# Editing a nanobody against a DUF3343 domain-containing protein

Target, a DUF3343 domain-containing protein from Oscillospiraceae: MWKRTEKCVVAFSTTFAAMAMEAACRAAGLPGRIIPLPRSISAGCGLCWAGPAESREAIEELVIKKHLDVDGIYAMIL

Starting nanobody, numbered sequentially along its chain: QVQLQESGGGLVQAGGSLRLSCAASGSIFSIFAMGWYRQAPGKEREFVAGIFSNGGTDYADSVKGRFTISRDNDTVYLQMNSLKPEDTAVYYCAAWVVLPDGYYNLRRYWGQGTQVTVSS

Computed backbone of the complex, before any changes:
């Protein structure tokens, strides 16, 4: 059943960075998906990665390893 | 409300060295990472080096062994040795800042850029 919960939302500078994030997350087995960027976030591209809040630390580590061009990482209830 | 102030750019001959620095100030809870990017005329901005709060570092292949990134609190440094003409670019400081907003949201900020010119 759908339930609004806290999510880890990653915003990007470019669509290329968003696609690179998706590929890296899938390769690492991290849950989530690309969604339209929520209106409350201002960033360089209109796409973001949204995953479970508990993935925040793993997401941060992945950003480091892949040199992803991330504009921000946000805690949001979606 | 977060500012990055860069310094240390200039003109240097090939084989020479420069040290760039960048200080972050403003409304900051903590800094997740700081780094350097560069952009040469007619090219896209590219990653050069990054340093994370856990001390981890990373470098673009083109600068490994020649450039060293380091950090002291909210100031990041880039030691650039064995400079080549192809290193000529505007160098931009970047910082990923955790905000004092109660949500620990992280935002990326850019410096104004500093010119590095390496002559033959």

All structures and binding outcomes here were computed, not measured.

## F to G at position 32, Y to F at position 104

According to the structural model, these edits greatly decreased binding, leaving no reliable pose. F32 in CDR1 had rested against target E60 and I64, and Y104 in CDR3 had made a backbone hydrogen bond to target R56. Either edit could have been responsible, and both were dropped.

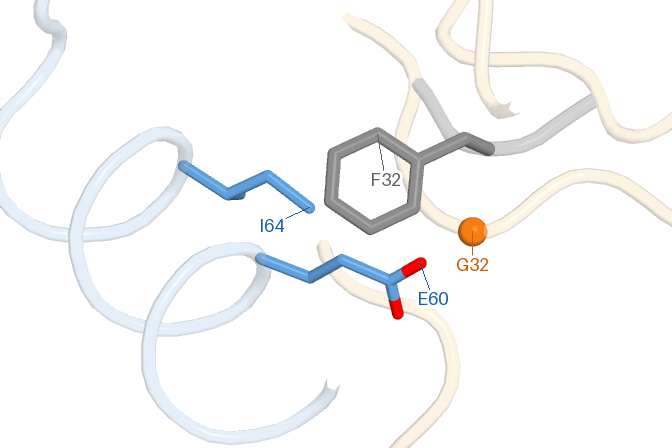
The position 32 edit near target E60 and I64, with the old side chain gray, the new one orange and target residues blue. Throughout, dashed lines are the polar contacts of just the one model drawn; the text counts only contacts that most of the models share.

## A to N at position 33, F to D at position 52

Placed in the starting design, this pair shifted predicted binding favorably and became the running best. D52 in CDR2 gave up the phenylalanine's packing on target I64, which N33 in CDR1 only grazed. However, W96 in CDR3 now packed on target V63, I64 and V70, a hydrophobic gain that may have outweighed the lost contacts.

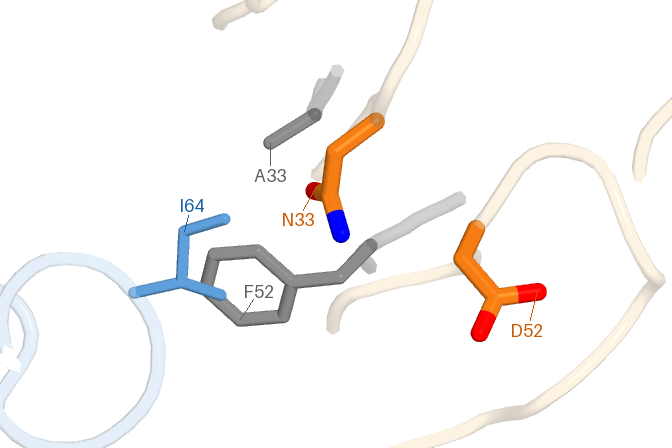
The edits at positions 33 and 52 beside target I64.

## F to L at position 32, L to Y at position 106

Our model estimated that these edits diminished binding, so neither was kept. Y106 in CDR3 retained the leucine's contacts with target E60 and I73 and added a hydrogen bond to E60. That apparently did not compensate for both position 32 and W96 losing touch with target I64.

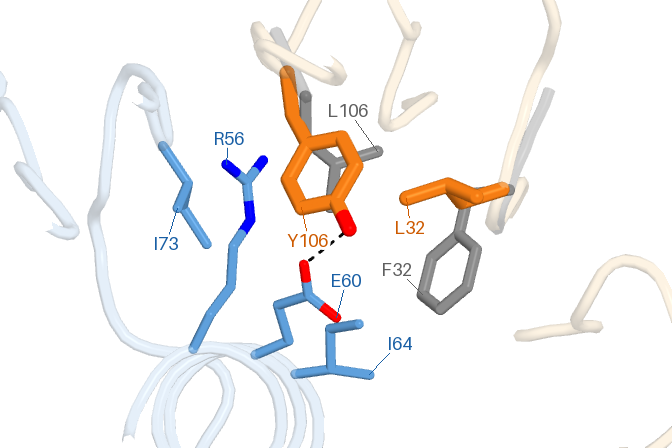
The edits at positions 32 and 106 with target R56, E60, I64 and I73.

## W to G at position 96, L to G at position 106

With these edits, the complex was predicted to form far less readily and had no dependable pose. W96 had covered target V63, I64, V70 and G72, while L106 had packed on target E60 and I73. Glycines probably stripped away this hydrophobic core, and both were discarded.

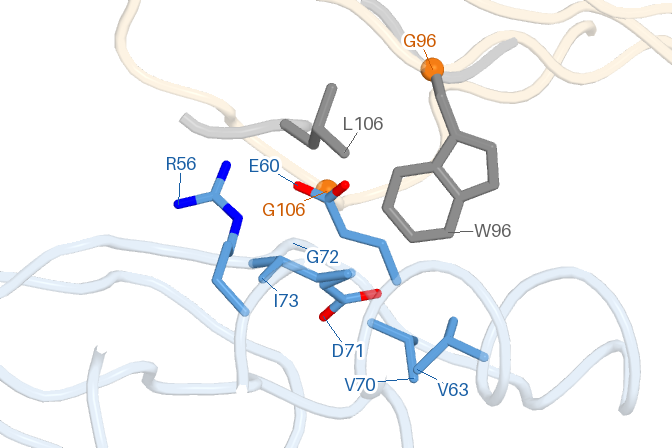
Glycines 96 and 106, overlaid on the earlier pose, with target R56, E60, V63 and V70 to I73.

## D to F at position 52, N to P at position 105

The model indicated a large decrease in binding, with no credible pose, and the running best stood. D52 had lacked steady contacts, but N105 in CDR3 had packed on target Y74 and hydrogen-bonded to the target A75 backbone. Proline cannot make that bond and restricts the loop, making it the likelier culprit.

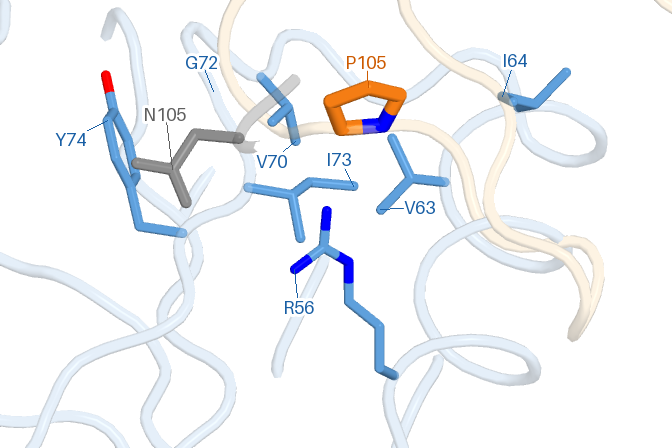
Proline 105, overlaid on the earlier pose, with target R56, V63, I64, V70 and G72 to Y74.

## Y to V at position 104, N to L at position 105

In the running best, these edits shifted predicted binding very unfavorably and were rejected. No trustworthy pose emerged. Leucine lacks the amide with which N105 had bonded to target A75, and a branched valine may have disturbed the backbone facing target R56.

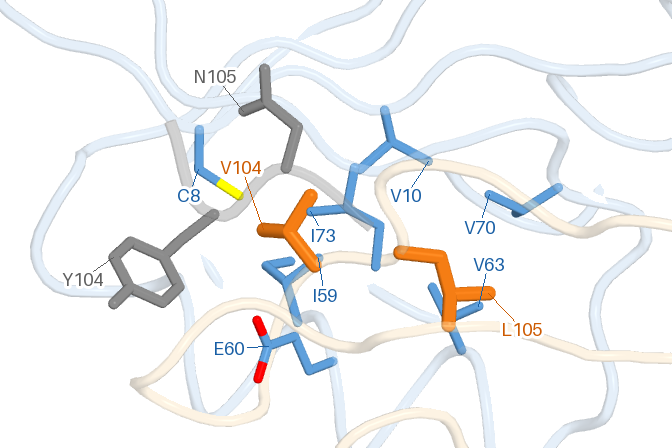
The edits at positions 104 and 105, overlaid on the earlier pose, with target C8, V10, I59, E60, V63, V70 and I73.

## V to R at position 98, R to M at position 107

Our model estimated that these CDR3 edits boosted binding, and both were carried forward. V98 had made no steady contact, whereas R98 formed a salt bridge with target E60, despite lying near the like-charged target R56. M107 packed on target Y74, which the arginine had only brushed. Either change could have helped.

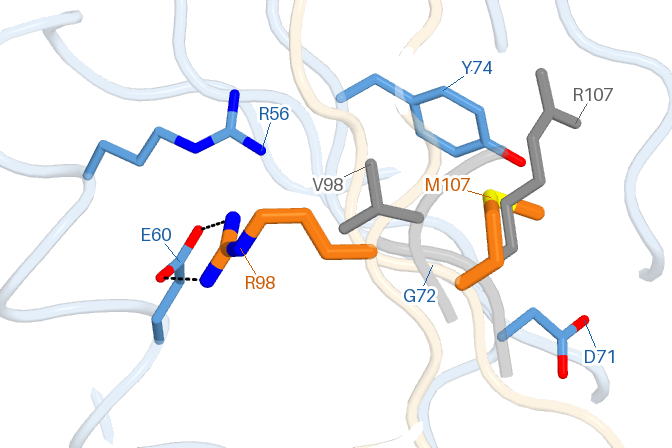
The edits at positions 98 and 107 with target R56, E60, D71, G72 and Y74.

## Y to L at position 103, R to M at position 108

After these CDR3 edits, the modeled complex formed far less readily, without a reliable pose, so neither was retained. Y103 had packed on target A75. R108 had lain against target D71 and paired with its backbone, and methionine removed a positive charge from this acidic neighborhood.

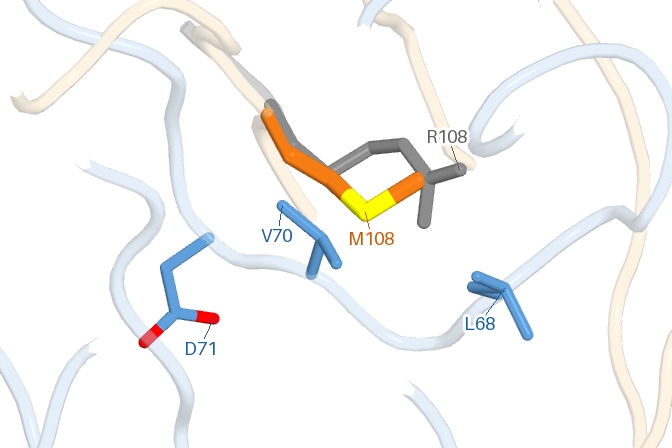
Methionine 108, overlaid on the earlier pose, with target L68, V70 and D71.

## F to L at position 32, Y to R at position 103

According to the structural model, this pair increased binding, giving a new running best. R103 kept the packing on target A75, hydrogen-bonded to that residue's backbone and used its own backbone to bond to target R56. L32 touched target I64 more lightly than phenylalanine had, while N33 settled against it. The added hydrogen bonds were a plausible source of the gain.

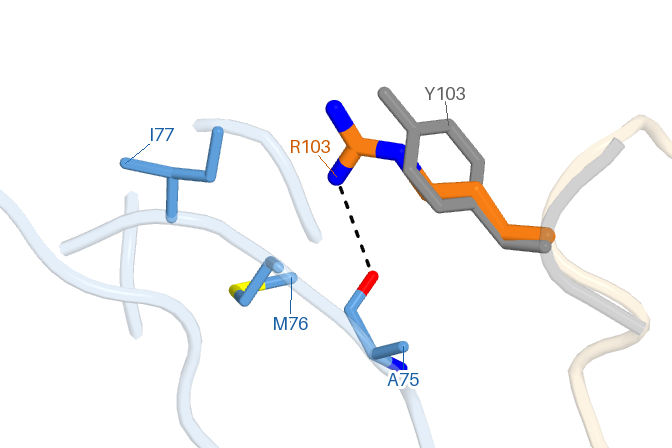
The position 103 edit with target A75, M76 and I77.

## L to M at position 32, R to K at position 103

These edits left predicted binding about where it was and were not adopted. M32 packed more fully on target I64, while K103 lost the hydrogen bond to target A75 but kept the other contacts. The effects may have canceled, or both may have been small.

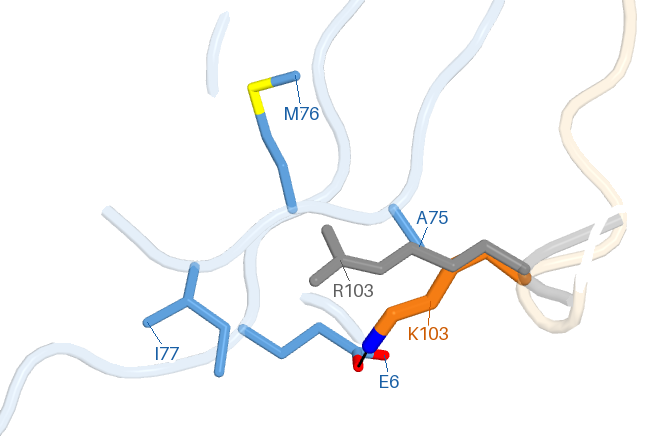
The position 103 edit with target E6, A75, M76 and I77.

## D to V at position 58, Y to E at position 104

Our model estimated that this pair sharply diminished binding, and it was dropped. V58 in CDR2 could not make the aspartate's hydrogen bond to target H67. E104 kept the backbone bond to target R56, but R103 lost its own, and M107 left target G72. Replacing the tyrosine may have unsettled the loop.

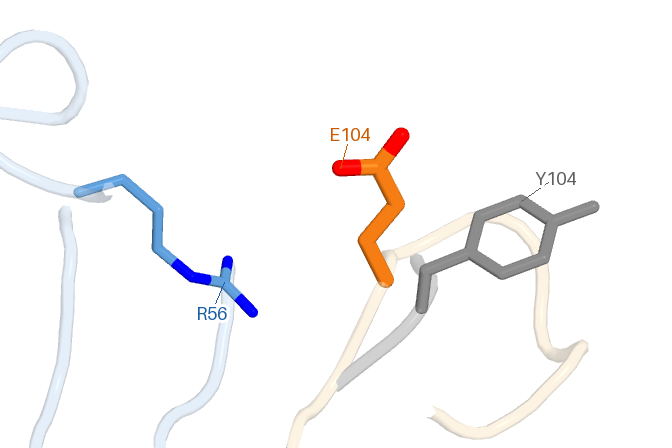
The position 104 edit beside target R56.

## N to H at position 33, R to G at position 98

With these edits, the complex was expected to form less readily, so the running best stayed. H33 packed on target I64 as asparagine had. G98 forfeited the salt bridge to target E60, and R103 lost contacts with target R56 and A75, suggesting that R98 had also supported the loop.

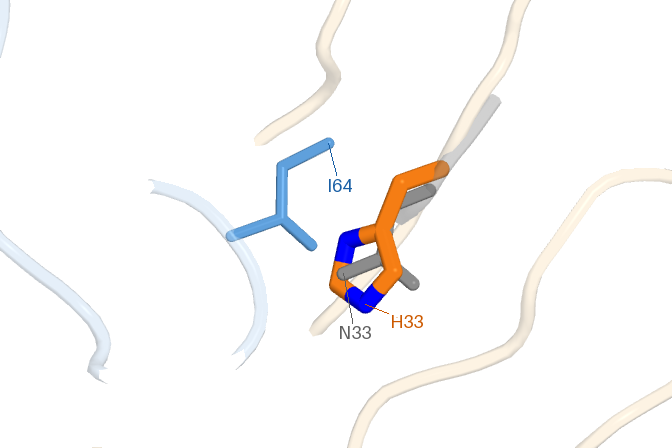
The position 33 edit beside target I64.

## D to F at position 52, P to R at position 100

The structural model showed increased binding, and both edits entered the running best. The restored F52 packed on target I64 and K65, where aspartate had made no steady contact. Position 100 in CDR3 had no steady contact before or after, so the ring offered the clearer explanation, although an indirect effect of R100 remained possible.

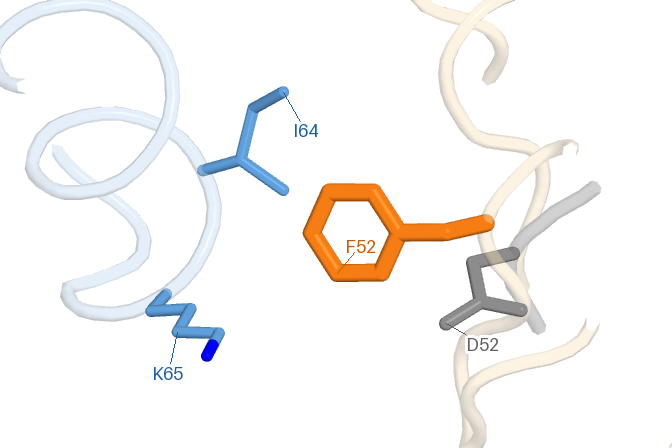
The position 52 edit with target I64 and K65.

## N to R at position 105, R to N at position 108

This swap shifted predicted binding very unfavorably and was discarded. R105 still packed on target Y74 but lost the hydrogen bond to target A75. R108 had by now formed a salt bridge with target D69 and a hydrogen bond to the target V70 backbone, whereas N108 kept only the backbone pairing with target D71. New contacts by W96 and Y104 apparently did not compensate.

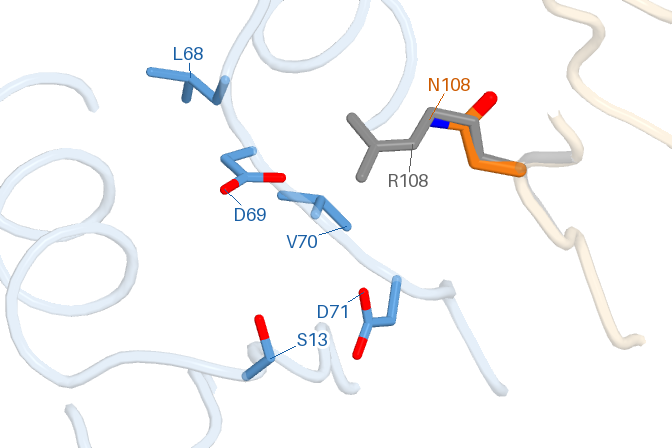
The position 108 edit with target S13 and L68 to D71.

## F to K at position 52, N to S at position 105

Our model estimated that these edits greatly diminished binding, and neither was kept. K52 lost the packing on target I64 and K65, perhaps repelled by the latter, and L32 also left I64. S105 stayed on target Y74 but was seemingly too short to bond to target A75.

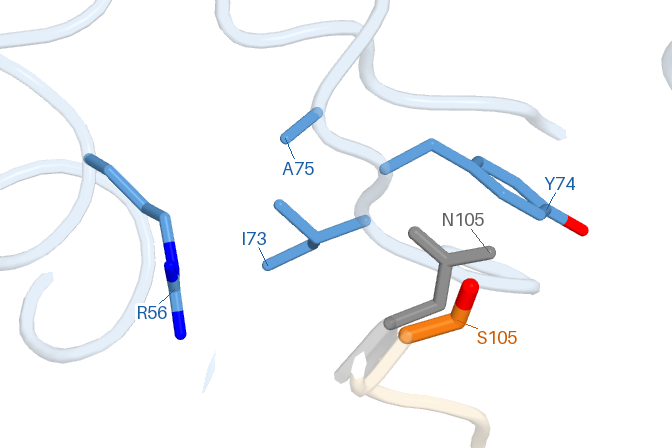
The position 105 edit with target R56, I73, Y74 and A75.

## N to R at position 33, R to V at position 108

After these edits, the modeled complex formed far less readily, and the running best was unchanged. R33 still packed on target I64, although F52 slipped off target K65. V108 kept only the backbone pairing with target D71, again pointing to the value of arginine's reach and charge.

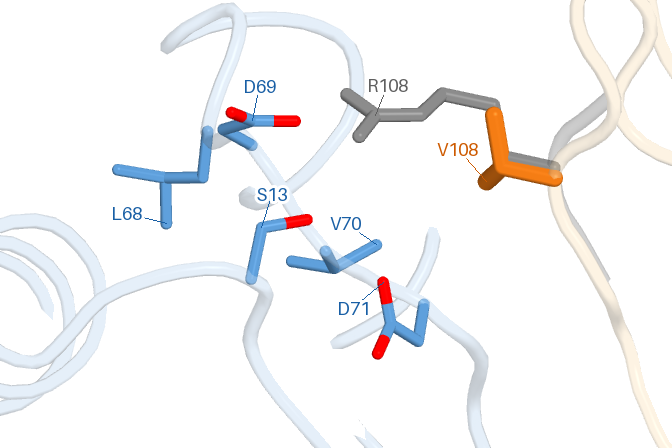
The position 108 edit with target S13 and L68 to D71.

## R to Y at position 103, M to R at position 107

According to the structural model, these reversions decreased binding, so both were dropped. R107 stayed on target Y74 but lost methionine's packing on target G72. Y103 packed on target A75 and made a backbone bond to target R56, both of which R103 now only grazed, so the contacts explained the decline only partly.

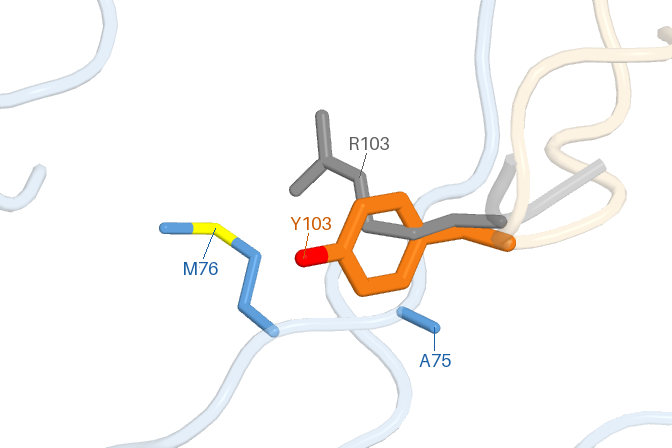
The position 103 edit with target A75 and M76.

## The final design

The best design overall carried L32, N33, R98, R100, R103 and M107, with F52 restored. It was predicted to bind far better than the start, with a confidently modeled interface.

Final sequence: QVQLQESGGGLVQAGGSLRLSCAASGSIFSILNMGWYRQAPGKEREFVAGIFSNGGTDYADSVKGRFTISRDNDTVYLQMNSLKPEDTAVYYCAAWVRLRDGRYNLMRYWGQGTQVTVSS

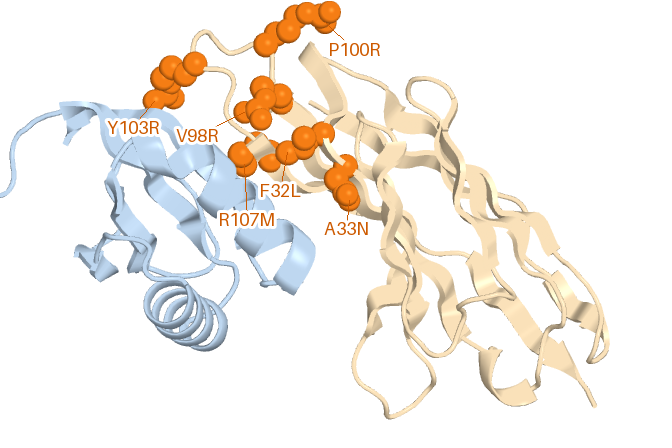
The final complex, with the target pale blue, the nanobody pale orange and side chains that differ from the start as orange spheres.

## What this target wants from a binder

The predictions favored hydrophobic cover for the target's helix and neighboring strand: W96 on target V63, I64 and V70, L106 on target E60 and I73, and M107 on target G72 and Y74. Nanobody L32, N33 and F52 gathered around target I64, while framework Y37 and F47 met target H67.

They also favored CDR3 backbone pairing with target D71 and I73, asparagine at 105 to reach the target A75 backbone, and arginines at 98 and 108 for target E60 and D69. Positions 32 and 103 appeared more tolerant, accepting methionine and lysine together.

The models argued against glycine at contact positions and against replacing Y104, N105 or R108. Every design that changed one of those residues fared far worse in prediction, although edits always came in pairs, so individual blame remained an inference.